# Tuning a nanobody against a DUF1488 family protein

The target was a DUF1488 family protein from Pigmentiphaga litoralis, possibly just one domain of it. The site lay mostly in its N-terminal region, across several strands and their neighboring loops.

Target sequence: MTNQTAAGNTPVVDGTGVRFTLFHDTRGPVVVEIARSTLRRIFQARSDAPDDLLDAYVNHQARIHQVATVKVPSDGMLLLSDGDFASNPPNPSHS

Starting nanobody (VHH): QVQLQESGGGLVQPGGSLRLSCAASGSTSSIYDAGWYRQAPGKQRELVAAIAGDGITKYADSVKGRFTISRDNAKNTVYLQMNSLKPEDTAVYYCTAVFSRLLKQYWGQGTQVTVSS

The two are predicted to dock like this:
């Protein structure tokens, strides 16, 4: 089922985590993956089951996309891991 | 190795139409996510239109209803049909894409579109 797309591409769950494409305002389409372990530890996914990983991604999508937008893409897939969300993920403020 | 080649730019009068093409060369996997961006002198590059691998499209408000992005998977080509062109559409138009097996973005070199009487 592909009706969860917010930014123009359906997220894909694989063995590494959740992959999505972010259409960046100036840098084009950026392929992003957020690690399975990060969804579990930082975003409290209930299990490694695909639906639980996807739920964690969807429930925290705004924050995940905010971090991805700021992080400069590498030569390929942008990988988000625990370190990208600091040791305690704060509520984002728009300041 | 892999390159995106743009074509179809040029000079057109207000109210006219152009069709931009963006063809992948150097092989191998198919275009998955694609978009057109534009940059006018003195302005930041901006998204014009995008088409995701699942076919969902997105357009800048300024071009909605006038521009249509489409994809021909058999030819590995992305198009931008531009109708009812206005002087404010004058810019260099850039094609960009992510290929299904390469997971990184590629950019074309840009094609000039000039709308002037």
């Amino acid at each position: 089922m592909t009706n969860q797309t917010a930014a123009g591409n359906t997220p894909v769950v694989d063995g590494t985590g959740v992959r999505f494409t972010l259409f960046h305002d100036t840098r084009g389409p950026v392929v992003v993956e957020i690690a399975r372990s990060t969804l579990r530890r930082i975003f409290q996914a209930r299990s490694d089951a695909p639906d639980d990983l996807l739920d964690a991604y969807v429930n925290h999508q705004a924050r995940i996309h905010q971090v991805a937008t700021v992080k400069v893409p590498s030569d390929g897939m942008l990988l988000l891991s625990d370190g990208d969300f600091a040791s305690n993920p704060p509520n984002p403020s728009h300041s | 190795q892999v390159q995106l080649q743009e074509s179809g730019g040029g000079l057109v009068q207000p109210g006219g139409s152009l069709r931009l093409s963006c063809a992948a060369s150097g092989s191998t996997s198919s275009i998955y996510d694609a978009g057109w961006y534009r940059q006018a002198p003195g302005k930041q590059r901006e998204l014009v239109a995008a088409i995701a691998g699942d076919g969902i499209t997105k357009y800048a408000d300024s071009v909605k209803g006038r521009f249509t992005i489409s994809r021909d998977n058999a030819k590995n080509t992305v198009y931008l049909q531009m109708n009812s062109l206005k002087p404010e559409d004058t810019a260099v138009y850039y094609c960009t894409a992510v290929f299904s097996r390469l997971l990184k973005q590629y950019w074309g070199q840009g094609t000039q579109v000039t709308v002037s009487s």

Numbering runs sequentially along each chain and follows no antibody scheme. Every structure and outcome here was computed, and none was measured in a lab.

In the starting model, the binder's Asp33 hydrogen-bonded to target Thr21 and lay against Phe23. CDR2 met the target's Gly8–Thr10 loop, while CDR3 and the framework covered its His24–Val31 stretch. Each candidate was built on the best design so far, the current lead.

## CDR3 and CDR2 along the site

The first replacement was V98I in CDR3, where the valine rested on target Pro29 and Val31. In terms of predicted binding, it improved on the starting design and became the current lead. Isoleucine kept those contacts and also reached Val30, so its extra carbon probably covered more of this nonpolar surface.

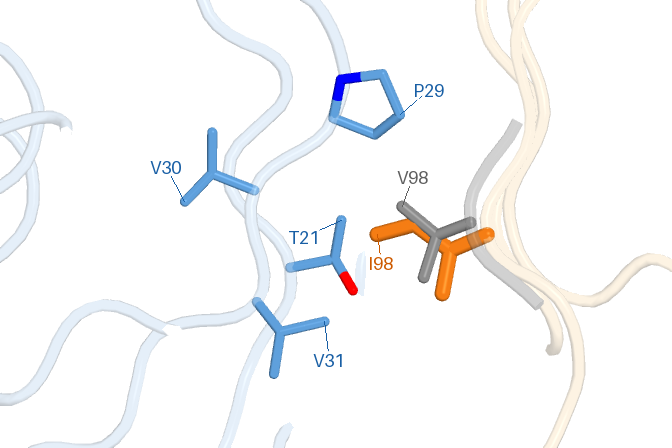
V98I (old side chain gray, new one orange) beside target Pro29, Val30 and Val31 (blue). Only one of the repeated predictions is pictured each time, with dashes for its possible hydrogen bonds; the text follows the consensus of the predictions, so the two can differ.

A52S+I56G changed CDR2, where Ala52 sat against target Gly8 and Asn9, and Ile56 grazed Gly8 and Thr10. The pair seemed inconsequential for modelled binding and was not kept. Ser52 hydrogen-bonded to the Gly8 backbone but stopped packing on Asn9, perhaps an even trade. Gly56 only brushed Ala7.

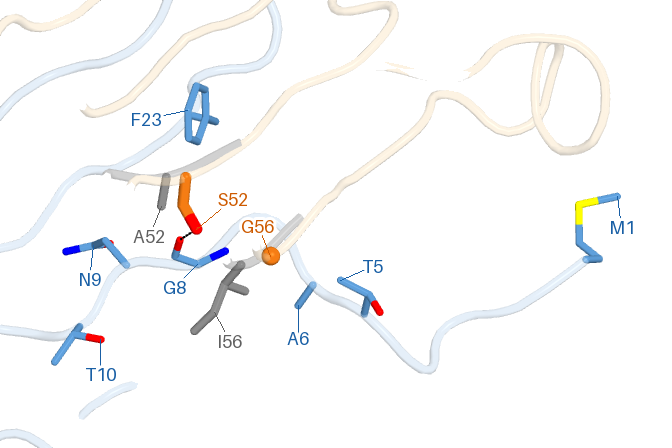
A52S+I56G with target Gly8, Asn9 and Thr10.

A52S+S100I paired the same alanine replacement with one at CDR3's Ser100, which had no steady target contact. The predicted call was worse, so the current lead stayed. Ser52 again bonded to the Gly8 backbone, Ile100 found no stable partner, and Ile98 lost target Val30. A greasy side chain with nothing to cover may have been a liability in this background.

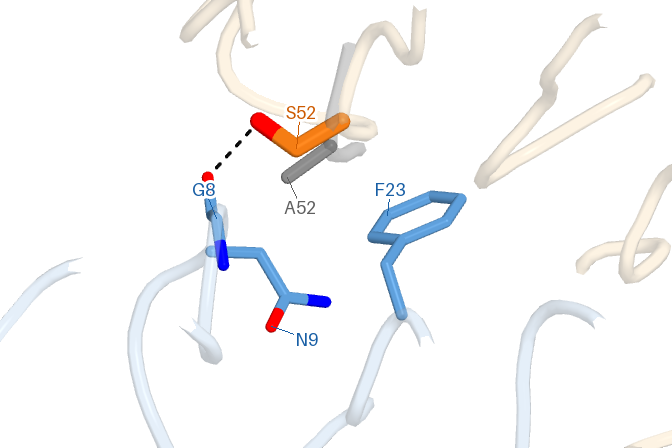
A52S with target Gly8, Asn9 and Phe23.

L103F enlarged a CDR3 leucine that skimmed target Val31, Gly76 and Met77. Against the current lead, computed binding was a tie, and leucine stayed. The ring settled on Arg19, Val31 and Met77, while the binder's Ala52 lost Gly8. There was apparently room for an aromatic, but no net reward.

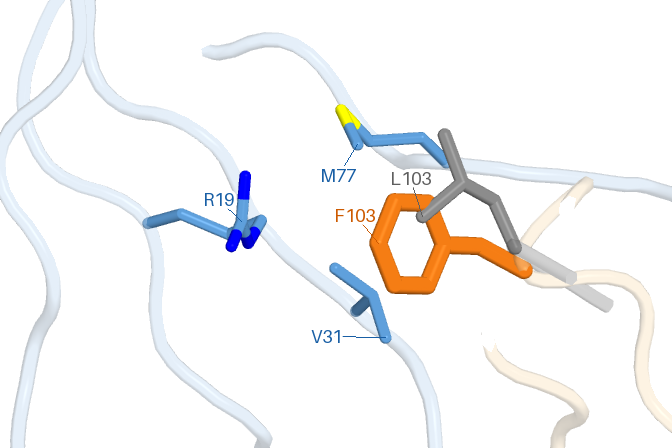
L103F with target Arg19, Val31 and Met77.

A52S+R101A revisited Ala52, over target Gly8 and Asn9, and trimmed CDR3's Arg101, which had no lasting contact. Predicted binding held steady, and neither replacement was kept. Ser52 touched Asn9 and Ala101 stayed clear of the target, suggesting that the arginine had contributed little.

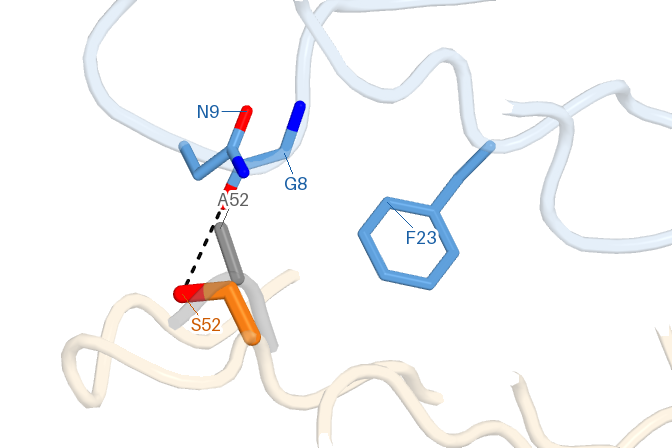
A52S with target Gly8, Asn9 and Phe23.

## Around the target's Pro29 and Phe23

I56G+Q105V removed the lightly engaged Ile56 side chain and replaced CDR3's Gln105, which hydrogen-bonded to the target backbone at Arg27 and Pro29. For predicted binding this was a step forward, and both replacements entered the current lead. Val105 packed on Pro29, as did framework Tyr37. The binder's Arg45 bonded to the Arg27 backbone and its Tyr32 met Thr10, although other contacts lapsed, including Asp54's bond to Thr10. A compact nonpolar residue may have let the framework settle against this loop, but Q105V was never tested alone.

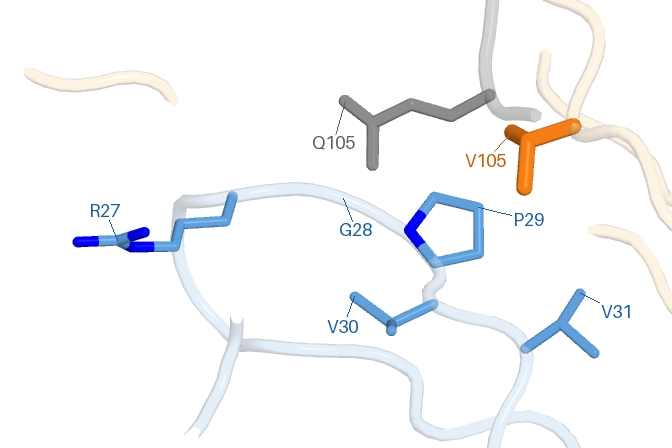
Q105V with target Arg27, Gly28 and Pro29.

D33F+V105F introduced aromatics in CDR1 and CDR3. Asp33 had been hydrogen-bonding to target Thr10 and Thr21, and Val105 lay on Pro29. The pair appeared strongly unfavorable to predicted binding and was dropped. No reliable pose emerged, so there were no new contacts to read. Lost hydrogen bonds, crowding by either ring, or both could have been responsible.

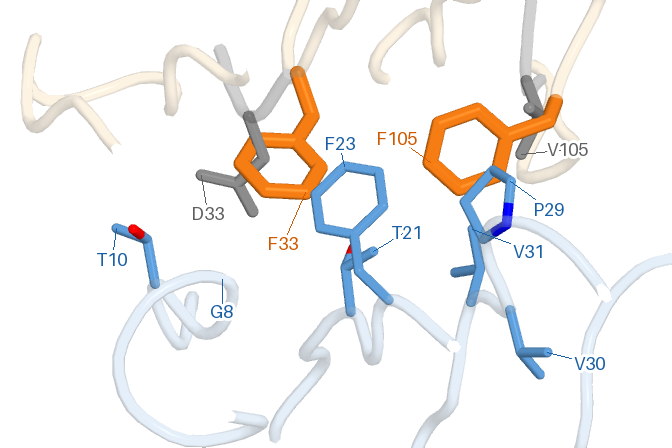
D33F+V105F with target Thr10, Thr21, Phe23 and Pro29.

G56I+T96V restored isoleucine where Gly56 grazed target Gly8, and replaced CDR3's Thr96, which rested on Pro29. The computed verdict was worse, leaving the current lead unchanged. Both new residues touched the same partners as before, and the binder even gained contacts through Asp54 and Ile98. The contacts did not explain the decline.

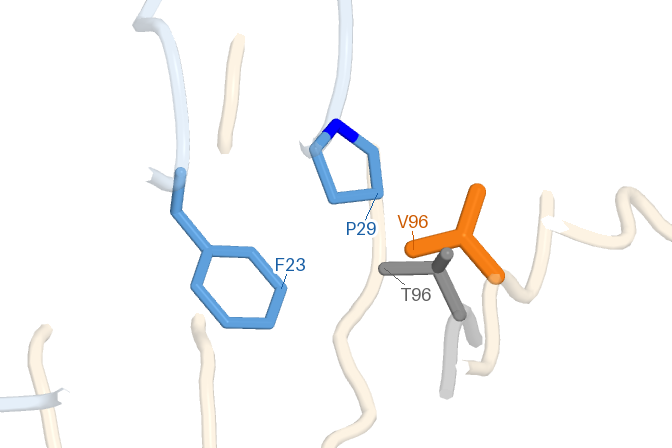
T96V with target Phe23 and Pro29.

I51S+T57L altered CDR2 residues with only glancing contacts, Ile51 at target Gly8 and Thr57 along Ala6–Gly8. The predicted advantage went to the current lead. Ser51 brushed Phe23, and Leu57 had no steady partner. Position 51 usually helps fill a nanobody's core, so serine may have loosened the support for CDR2.

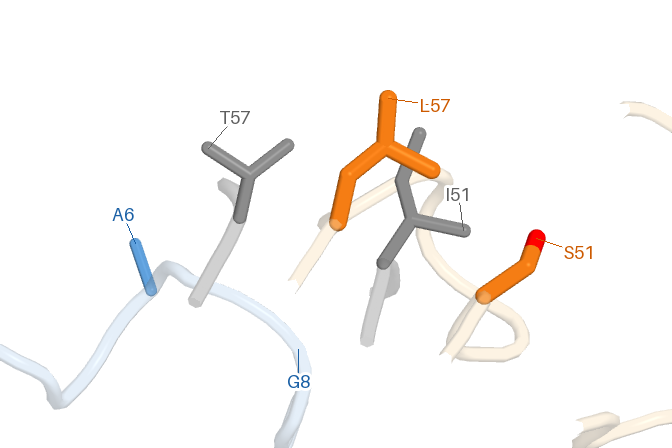
I51S+T57L with target Ala6 and Gly8.

G35V+G53S added side chains to CDR1's Gly35, just touching target Phe23, and CDR2's Gly53, whose backbone bonded to Thr10. Modelled binding deteriorated, and both glycines stayed. Val35 packed on Phe23 and Pro29, but Ser53 lost the Thr10 bond, and the binder's Tyr32, Arg45 and Trp107 also lost contacts. Either side chain may have hindered a close approach.

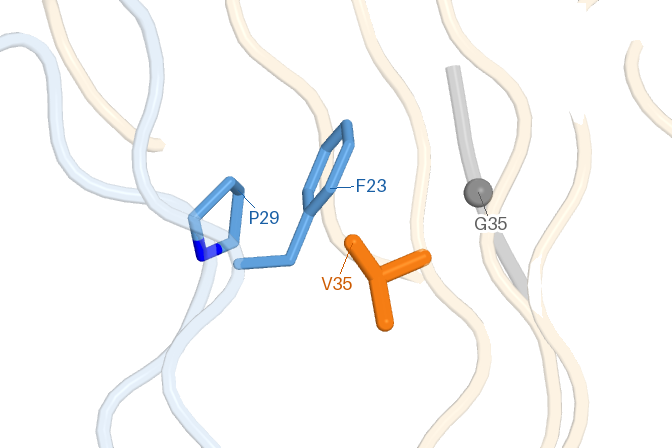
G35V with target Phe23 and Pro29.

K58R replaced a CDR2 lysine lying against target Ala7. Predicted binding neither rose nor fell, so lysine stayed. Arginine kept Ala7, hydrogen-bonded to the Phe23 backbone and formed a salt bridge with Asp25. Such polar contacts may do little more than repay the cost of displacing water.

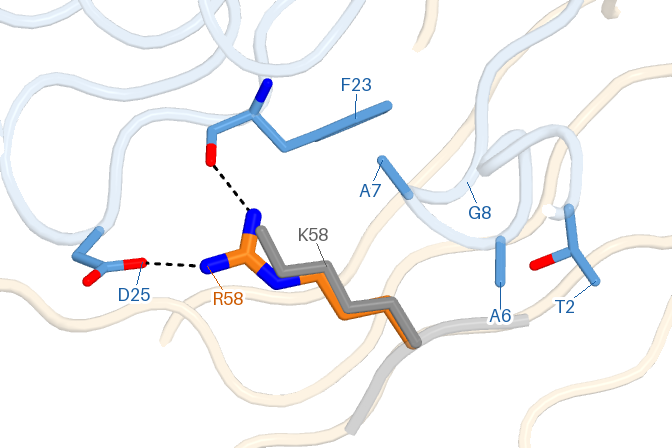
K58R with target Ala7, Phe23 and Asp25.

A50I enlarged a CDR2 alanine sitting on target Phe23. It seemed to make no difference to computed binding and was not kept. Isoleucine added Ala6, while the binder's Asp33 stopped packing on Thr21, possibly canceling the gain.

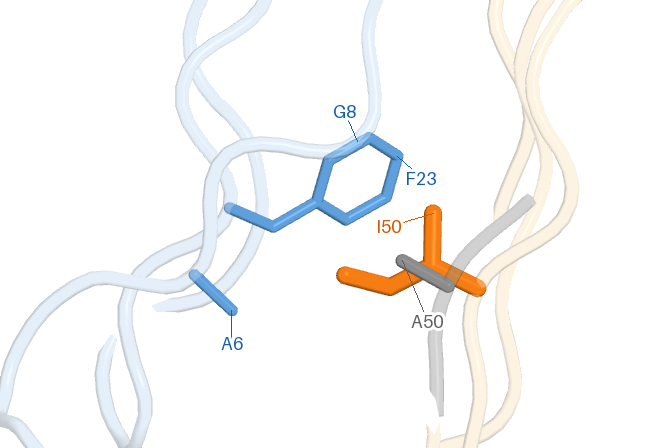
A50I with target Ala6 and Phe23.

A34K put a charge in CDR1, where the alanine made only faint contact with target Phe23. The predicted call was no difference, and alanine stayed. Lysine touched Phe23 just as faintly, with mixed gains and losses elsewhere, so this side chain probably did little at the interface.

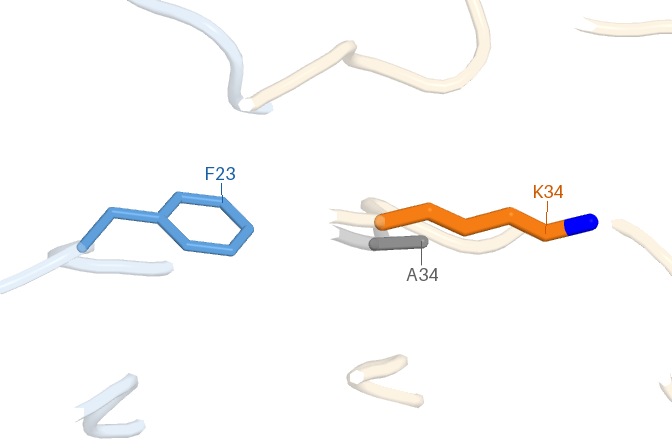
A34K with target Phe23.

## The target's strands and Thr10

I98V+S100I returned position 98 to valine and put isoleucine at the still unengaged Ser100. Ile98 had been resting on target Thr21 and Val31. In predicted binding, the advantage went to the candidate, which became the current lead. Ile100 packed on Val12, Arg19, Phe20 and Val31, and its backbone hydrogen-bonded to Arg19. Val98 lay on Thr21 and Pro29, while the binder's Tyr32, Lys58 and Val105 lost packing.

Ile100 had found no partner in the earlier candidate, which carried Ile98. The smaller valine may have let CDR3 settle onto this largely nonpolar patch, although the backgrounds also differed at positions 52, 56 and 105.

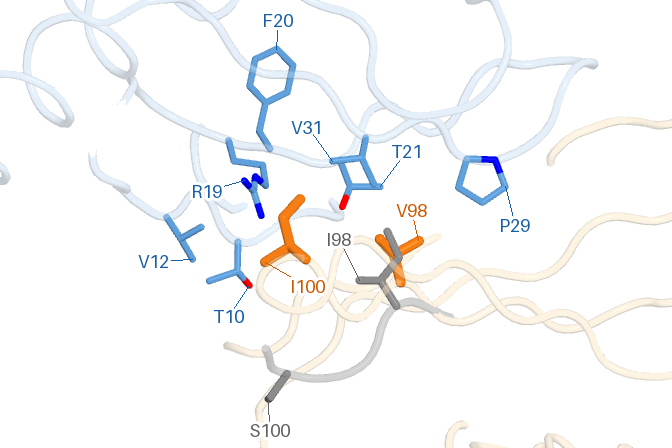
I98V+S100I with target Val12, Arg19, Phe20 and Val31, the old binder laid onto the new pose.

G35L+V105I added bulk at Gly35, which grazed target Phe23, and Val105, now only skimming Pro29 and Val31. Predicted binding deteriorated sharply, and the pair was dropped. Leu35 packed on Phe23 and Pro29, and Ile105 on Pro29 and Gly76. However, the pose shifted and the binder's Asp33 lost its hold on Thr10. The added bulk probably levered the binder out of position.

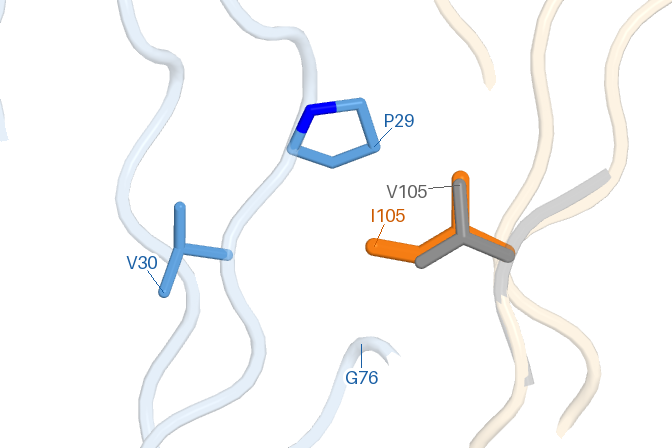
V105I with target Pro29, Val30 and Gly76, the old binder laid onto the new pose.

D33S shortened the aspartate that hydrogen-bonded to target Thr21 and to both the side chain and backbone of Thr10. For modelled binding this was a large step backward, so aspartate stayed. Serine kept Thr21 and Phe23 but no longer reached Thr10, and the binder's Gly53 lost its Thr10 bond too. A new bond from Tyr32 to the Thr10 backbone did not compensate. This single replacement suggested that the carboxylate was needed to bridge the threonines.

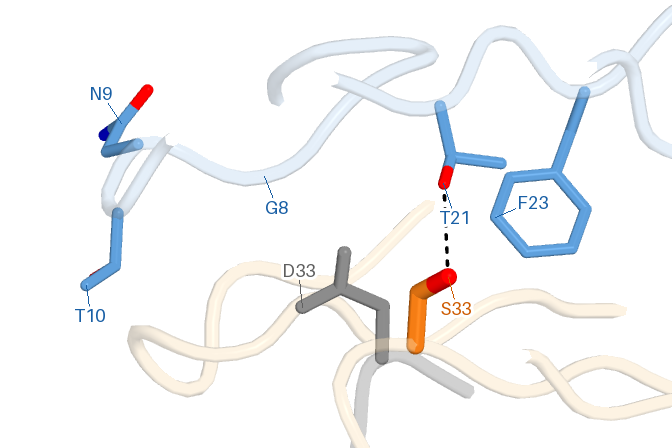
D33S with target Thr10, Thr21 and Phe23.

G56I+T96I placed isoleucines at Gly56, lightly touching target Ala7 and Gly8, and at Thr96, on Pro29. The pair looked very unfavorable to predicted binding and was discarded. Ile56 merely brushed Gly8. Ile96 added Phe23, but the binder's Asp33 lost Asn9 and its bonds to Thr10, which probably outweighed the new packing. As with G56I+T96V, neither position could be singled out.

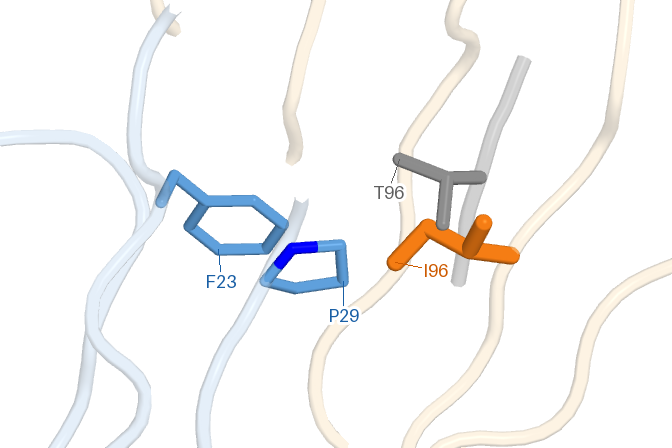
T96I with target Phe23 and Pro29.

## CDR2 beside the target's N-terminal loop

T57L, this time alone, replaced the threonine skimming target Ala6–Gly8. The computed call was no difference, and threonine stayed. Leucine made similarly light contact, while the binder's Asp33 and Ile100 lost some packing. This pointed to I51S as the likelier problem in the earlier pair, though the background had changed.

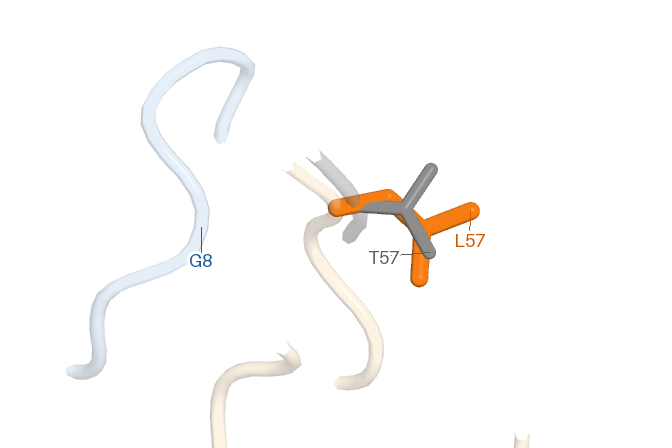
T57L with target Gly8.

A52S+D54V changed Ala52, on target Gly8 and Asn9, and Asp54, by now only grazing Thr10. Predicted binding tied with the current lead, which was retained. Both new residues kept the same contacts, suggesting that neither the added hydroxyl nor the lost charge mattered much.

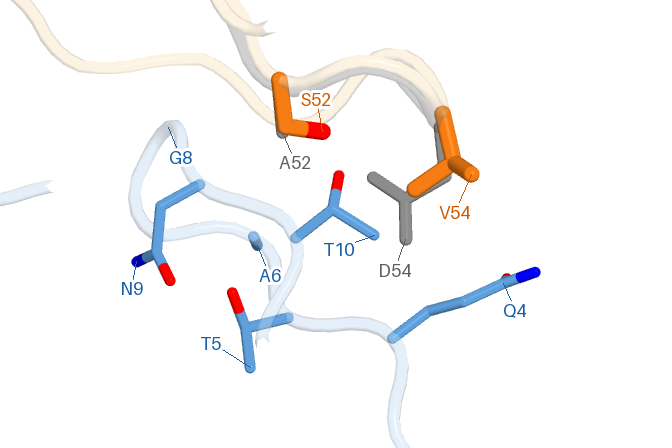
A52S+D54V with target Gly8, Asn9 and Thr10.

## The interface as a whole

The best design carried I56G+S100I+Q105V, with position 98 back at valine. Its predicted binding was far better than the starting design's, and its modelled interface was moderately confident.

Final sequence: QVQLQESGGGLVQPGGSLRLSCAASGSTSSIYDAGWYRQAPGKQRELVAAIAGDGGTKYADSVKGRFTISRDNAKNTVYLQMNSLKPEDTAVYYCTAVFIRLLKVYWGQGTQVTVSS

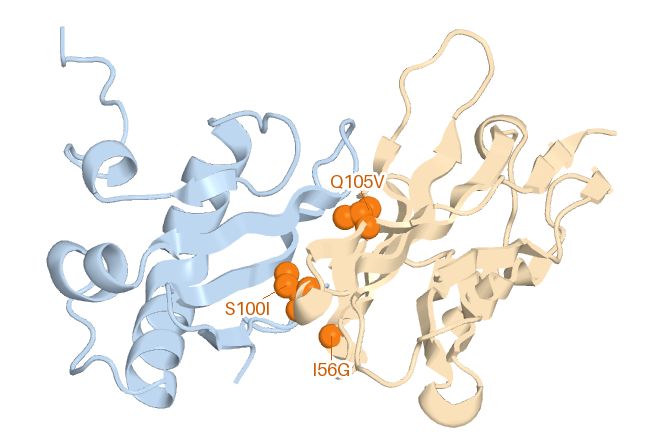
The final complex, with the target pale blue, the binder pale orange and side chains that differ from the start as orange spheres.

The predictions favored a polar anchor alongside closely fitted nonpolar packing. The clearest requirement was the binder's Asp33, bridging target Thr10 and Thr21, with the Gly53 backbone also bonding to Thr10. In CDR3, they favored Ile100 on the target's Val12, Arg19, Phe20 and Val31 patch, in combination with the smaller Val98. A compact valine at 105 was favored together with glycine at 56. Framework Tyr37, Arg45, Leu47 and Trp107 held the target's Phe23–Pro29 stretch, though they were never varied.

The predictions argued against replacing Asp33, and against pairs that enlarged Gly35, Gly53 or Val105, made Thr96 nonpolar while restoring Ile56, or put serine at 51. The replacements tried at 34, 50, 52, 54, 57, 58, 101 and 103 could be accommodated but brought no predicted gain. Above all, extra packing on target Phe23 and Pro29 was a poor trade whenever the binder lost hydrogen bonds to Thr10.